Client: My target is the YdhG-like domain-containing protein: MEKNTPKMQFKNTDEYISSFPENVQNILNKLRDIIRESAPDAEEAISYGMPTFKLNGNLVHFAAYKNHIGFYPTPSGITAFEKELFSYKQSKGAVQFPIDKPIPFDIVKQIVEFRVKENKAKAGTKRTSTKVKSNYI

My starting minibinder is: EEEEEKEKEKELLKELEKEMEELLEEAKKADEGDVEKLFEKFQQKQYIYGEPYSSDALDNIFLKYFDKFMEVVDEKQ

Backbone model:
Amino acid sequence: MEKNTPKMQFKNTDEYISSFPENVQNILNKLRDIIRESAPDAEEAISYGMPTFKLNGNLVHFAAYKNHIGFYPTPSGITAFEKELFSYKQSKGAVQFPIDKPIPFDIVKQIVEFRVKENKAKAGTKRTSTKVKSNYI
Amino acid sequence: EEEEEKEKEKELLKELEKEMEELLEEAKKADEGDVEKLFEKFQQKQYIYGEPYSSDALDNIFLKYFDKFMEVVDEKQ
Repeated sequence: MEKNTPKMQFKNTDEYISSFPENVQNILNKLRDIIRESAPDAEEAISYGMPTFKLNGNLVHFAAYKNHIGFYPTPSGITAFEKELFSYKQSKGAVQFPIDKPIPFDIVKQIVEFRVKENKAKAGTKRTSTKVKSNYI
Repeated sequence: EEEEEKEKEKELLKELEKEMEELLEEAKKADEGDVEKLFEKFQQKQYIYGEPYSSDALDNIFLKYFDKFMEVVDEKQ
């Protein structure tokens, strides 16, 4: 039984999730599954000590703390869902979901779908531009 | 007593905020690889302070500095 600070270096999301109590693991696994369903082409990694999904750049991050789940969909994800997220503690780029209350998985799904569309649109723009790189514009 | 506990929390939060500003200033000067390590230290502080003390004020400090750190990350990319 480890009584010290949790490790901050994890190889992957499975190792990260395994470091928490079972009730938190259940929440984190469901969160991960919803993100996987919404972003099937995204890659999973650990970045900044957090589970991270990447699809043409960073897509979303999440983390577990003692009393809440932190969800980090970037500022655009927060702004786009301001009405749905109104009652949660939040900043410009992050929102906290209390563990002792239902996690709003339906809202998470919608945010991730929005972020996927946003990242794909940016990648599409980059792919179309290359041949005419320097004109007098 | 309750008043004394609140005063101790205020002092703790002031110290945390000072530590966070120092960490953030270090991150502004670091290269991208070192910024990730400094962000991990920021996350570690969230566990250290969050385990014994849980309050709205603590949560707001971590949200504020998460935003500030991600701004640094974005600037280096």

Consultant: Every structure and binding effect I describe comes from computational prediction, not laboratory measurement.

Client: Does D67F give the binder better affinity?

Consultant: No, predicted affinity is poorer. Asp67, on binder helix 3, hydrogen-bonds to the target's Ser91 and the backbone of Lys92 and Gly93. Phenylalanine cannot make those bonds, which may explain the loss, though its placement is too uncertain to interpret.

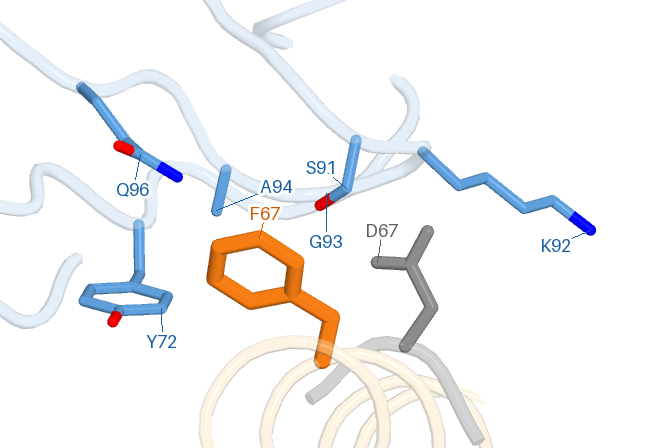
D67F near target Ser91, Lys92 and Gly93, with the old side chain gray, the new one orange and target residues blue. Each close-up shows one of several predicted models, with close polar atoms joined by dashes; the text follows the consensus of the predictions, so the two can differ.

Client: Does E40V+Q43R+Q46V enhance binding?

Consultant: No, modelled binding is essentially unaltered. On binder helix 2, Val40 adds contact with target Met8, and Arg43 adds hydrogen bonds to the target backbone at Tyr48 and Gly49. Val46 loses glutamine's hydrogen bond to target Tyr65, so gains and losses may cancel.

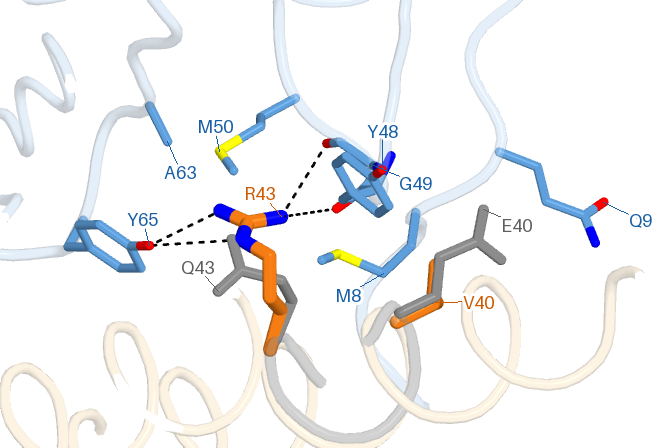
Q43R and E40V with target Met8, Tyr48, Gly49 and Tyr65.

Client: Would L12E+S54A+F66H make the binder better?

Consultant: Probably, yes, and it becomes the baseline. The binder's Ala54, in a loop, gives up a hydrogen bond to target Asn67, while His66 on helix 3 keeps target Met50 and Tyr72 but loses Ala94. Position 12, on helix 1, makes no lasting contact. Binder Glu51 gains a salt bridge to target Lys66, which may help, but no single mutation can be credited.

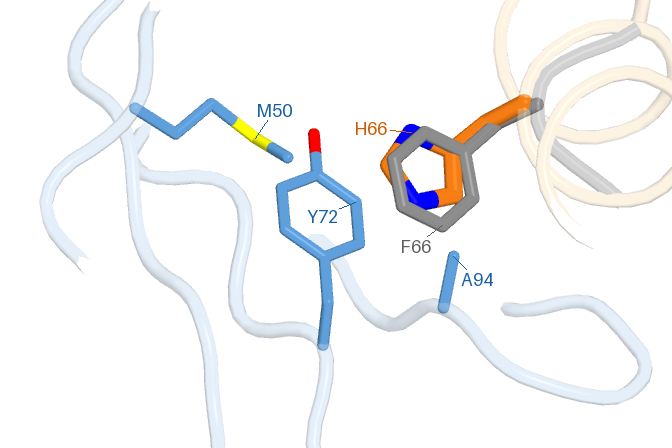
F66H beside target Met50, Tyr72 and Ala94.

Client: So if I introduce K8E+E51Q+F62N, does binding go down?

Consultant: No, it is predicted to hold steady. Gln51 on helix 2 loses the salt bridge to target Lys66, but the binder shifts and its Asp56 pairs with that lysine instead, perhaps compensating. Binder Asn62 only grazes target Tyr65, and position 8 stays out of contact.

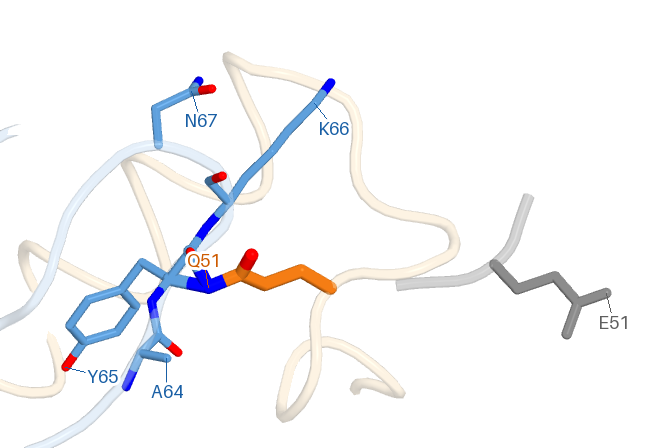
E51Q near target Lys66 and Asn67, with the old binder overlaid on the new pose.

Client: Does E32V+D56E+E71K improve affinity over the baseline?

Consultant: No, computed affinity is far poorer. On binder helix 3, the longer Glu56 touches target Lys89 but loses aspartate's salt bridge. Lys71 replaces an acid that brushed target Lys92, and Val32 makes no lasting contact. Poorer charge matching with these lysines is a plausible cause.

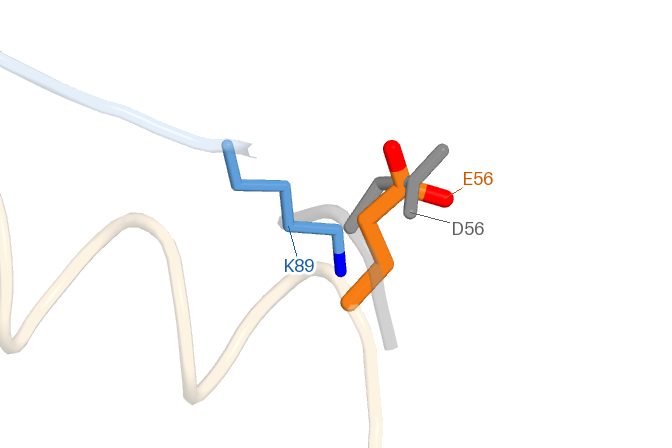
D56E beside target Lys89.

Client: Does E1S+E40V+Q43R strengthen binding?

Consultant: Yes, predicted binding is stronger, making this the new baseline. The binder's Val40 touches target Met8 as well as Tyr48, a nonpolar setting that probably suits it better than glutamate. Arg43 keeps glutamine's contacts with target Met50 and Tyr65, and Ser1 has no steady partner. The earlier variant with this helix 2 pair also carried Q46V and had a different baseline; either could explain the difference.

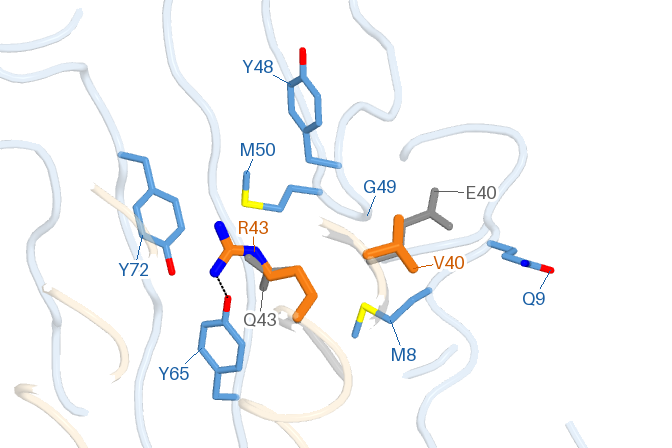
Q43R and E40V among target Met8, Tyr48, Met50 and Tyr65.

Client: Would R43N be an improvement?

Consultant: Probably not; it looks unchanged, so Arg43 stays. Asparagine loses packing against target Met50 and Tyr65, but hydrogen-bonds to Tyr65 and the Tyr48 backbone. Hydrogen bonding may matter more here than length or charge.

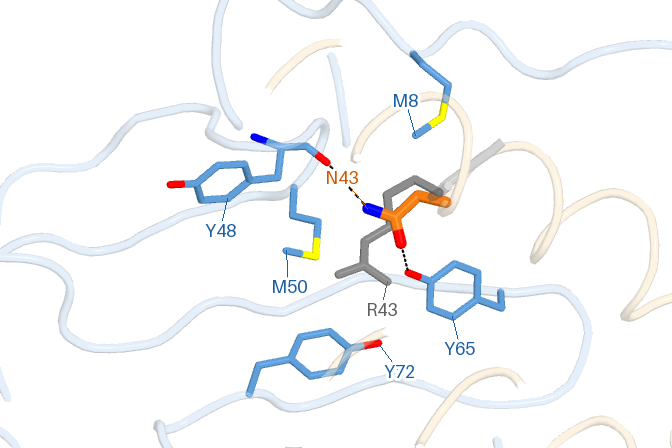
R43N with target Tyr48, Met50 and Tyr65.

Client: If I introduce G50D, does binding drop?

Consultant: No, modelled binding goes up, and Asp50 joins the baseline. Glycine, late in binder helix 2, scarcely reaches target Lys66. Aspartate rests against the target's Tyr65 and Asn67 and hydrogen-bonds to His68 and the backbone of Lys66 and Asn67. A short hydrogen-bond acceptor seems to suit this loop.

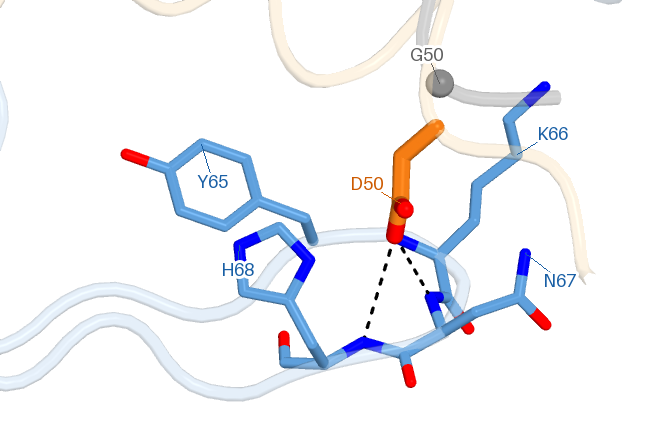
G50D beside target Tyr65, Lys66, Asn67 and His68.

Client: Does F39Y+V40A+E51R give better affinity?

Consultant: No, expected affinity is much poorer. On binder helix 2, Tyr39 adds contact with target Met50, but the smaller Ala40 loses target Tyr48 and nearly loses Met8. Arg51 removes the salt bridge to target Lys66 and reverses the charge. Any of the three could contribute.

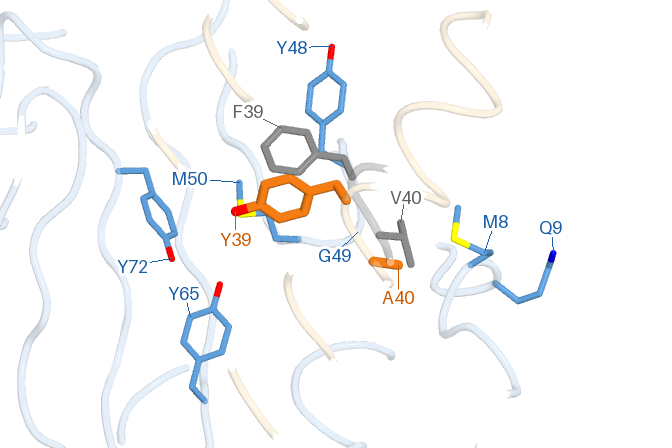
F39Y and V40A near target Met8, Tyr48 and Met50.

Client: Does Q46V+D50Y+E51Q enhance binding?

Consultant: No, it reduces predicted binding. The binder's Tyr50 lies against target Tyr65 and His68 without aspartate's hydrogen bonds. Val46 loses its bond to target Tyr65, and Gln51 the salt bridge to target Lys66. Packing apparently fails to replace these polar contacts.

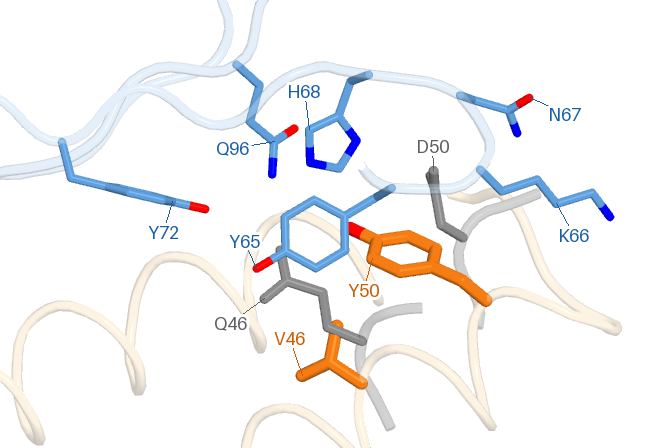
D50Y and Q46V with target Tyr65, Lys66, Asn67 and His68.

Client: Would E36D make the binder better?

Consultant: Probably not; it looks about equal, so Glu36 stays. The shorter acid on binder helix 2 loses target Ser47 but still touches Tyr48 and hydrogen-bonds to its backbone, which seems sufficient.

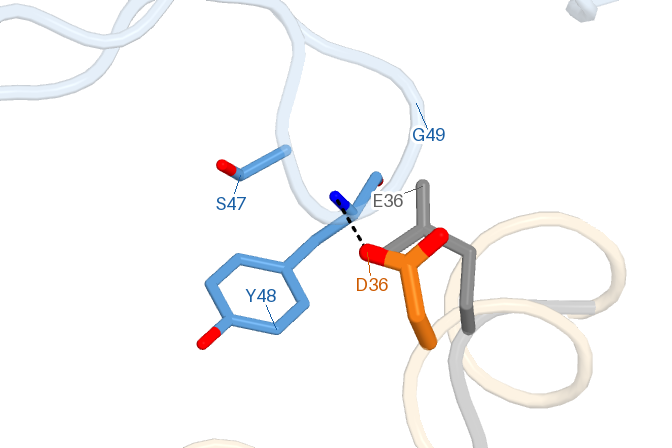
E36D beside target Ser47 and Tyr48.

Client: So with Q46Y+P52I, does binding go down?

Consultant: No, computed binding rises, and both enter the baseline. The binder's Tyr46 trades a hydrogen bond to target Tyr65 for packing against Tyr65 and His68. Ile52 loses proline's contact with target Asn67, and binder Phe62 now meets target Tyr65. Aromatic packing may explain the gain, though removing proline from helix 2 could also help.

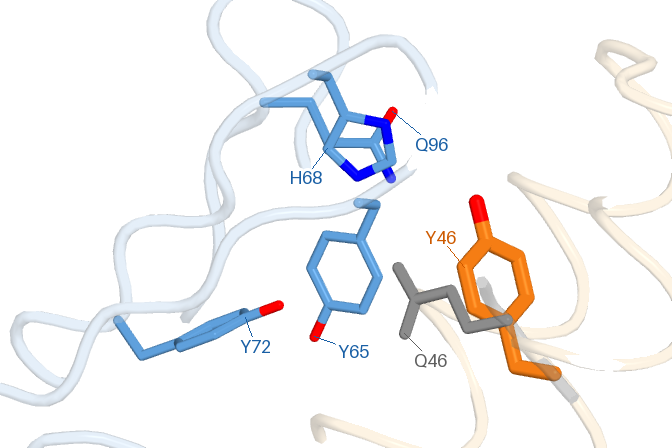
Q46Y beside target Tyr65 and His68.

Client: Does F39K+Q44Y+D50Q raise affinity?

Consultant: No, predicted affinity falls sharply, and the binder shifts. Its Lys39 still touches target Tyr48, but with a charged chain replacing a ring. Tyr44 loses glutamine's hydrogen bond to the target's Pro6 backbone. Gln50 bonds to the target's Lys66 backbone, where Asp50 has only faint contact in this baseline. The first two changes look likelier causes.

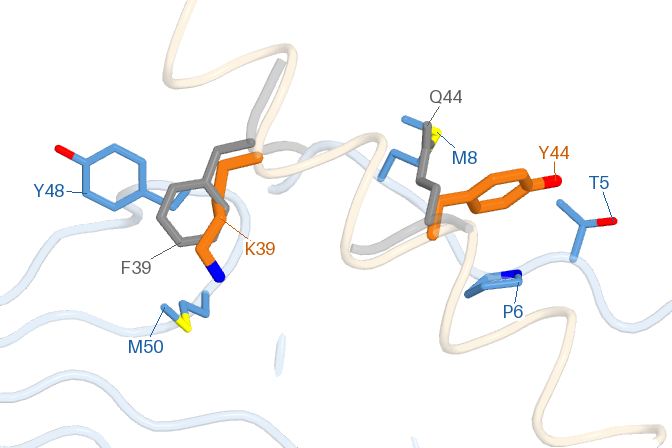
Q44Y and F39K with target Thr5, Pro6, Met8 and Tyr48.

Client: Does Y47P enhance binding?

Consultant: No, it weakens modelled binding. Binder Tyr47 nestles against target Pro6, Met8 and Tyr65 and hydrogen-bonds to the Ala64 backbone. Proline keeps only the Pro6 contact and may also distort helix 2.

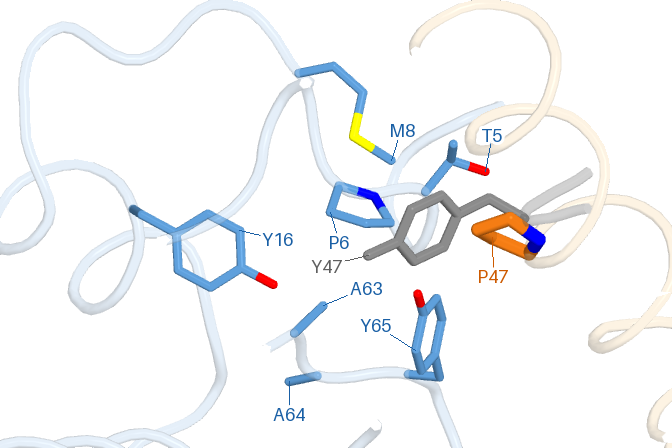
Y47P among target Pro6, Met8, Ala64 and Tyr65.

Client: Would K18E+V40E+L63E improve the binder?

Consultant: Probably not; it looks far worse. Leu63 on binder helix 3 sits against the target's Lys89, Gln90, Ser91, Ala94 and Gln96. Glu63 leaves that patch for target Tyr65 as the binder shifts. Glu40 loses valine's packing, and position 18 has no lasting contact. Putting charges at two packing positions is the likely problem.

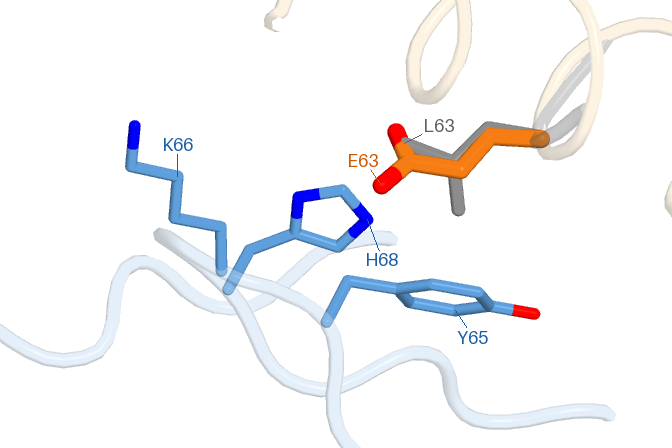
L63E near target Tyr65, Lys66 and His68, with the old binder overlaid on the new pose.

Client: If I introduce E36D+E51D+D67M, does binding fall?

Consultant: Yes, it is predicted to drop steeply. The binder's Met67 touches target Lys92 but loses aspartate's hydrogen bonds to that loop. Asp36 keeps its hold on target Tyr48, and Asp51 forms a salt bridge to target Lys66. Given the D67F result, I suspect position 67, without clearing E51D.

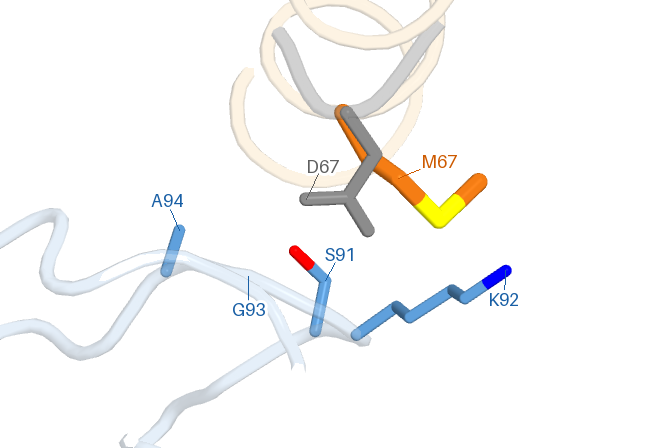
D67M beside target Ser91, Lys92 and Gly93.

Client: Does E36T+F39Y+E51D give better affinity?

Consultant: No, computed affinity is far poorer. The binder's Thr36 loses the hydrogen bond to the target's Tyr48 backbone, while Tyr39 adds target Met50 and Asp51 pairs with target Lys66. The lost bond may matter, but F39Y and E51D each appear in another much weaker variant, so the cause is unresolved.

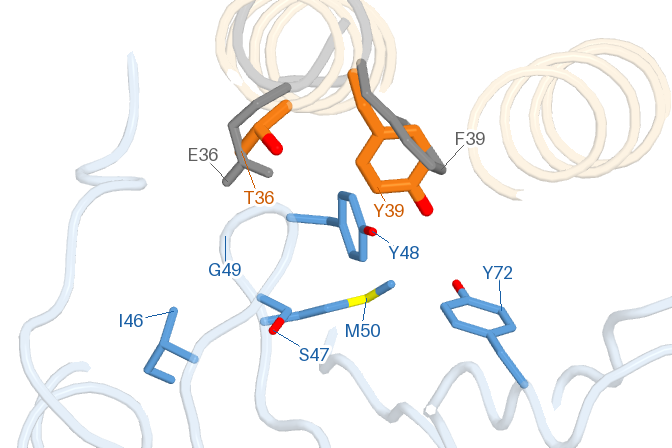
E36T and F39Y with target Ser47, Tyr48 and Met50.

Client: Which design is best overall?

Consultant: The baseline carrying E1S+L12E+E40V+Q43R+Q46Y+G50D+P52I+S54A+F66H. It has a confidently modelled interface and is predicted to bind far better than the start: SEEEEKEKEKEELKELEKEMEELLEEAKKADEGDVEKLFVKFRQKYYIYDEIYASDALDNIFLKYHDKFMEVVDEKQ

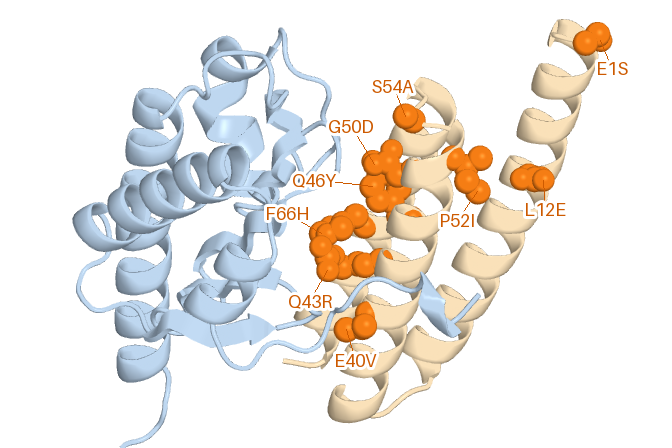
The final complex, with the target pale blue, the binder pale orange and side chains that differ from the start as orange spheres.

Client: What does this target want from a binder?

Consultant: On binder helix 2, the predictions favor nonpolar Phe39 and Val40 against target Tyr48, and tyrosines at 46 and 47 around target Tyr65. They also favor hydrogen bonders: either acid at 36, arginine or asparagine at 43, and glutamine at 44. Asp50 helps when introduced, though it makes no steady contact in the final model.

On binder helix 3, they favor Leu63 for packing, Asp67 for hydrogen bonds to the target's Ser91 to Gly93 loop, and acids at 56, 59 and 71 facing target Lys89 and Lys92.

They argue against proline at binder position 47 and hydrophobic replacements for Asp67. Less certainly, since the evidence comes from combined mutations, they discourage charges at 39, 40 or 63, tyrosine at 39, and positive residues facing the target's lysines.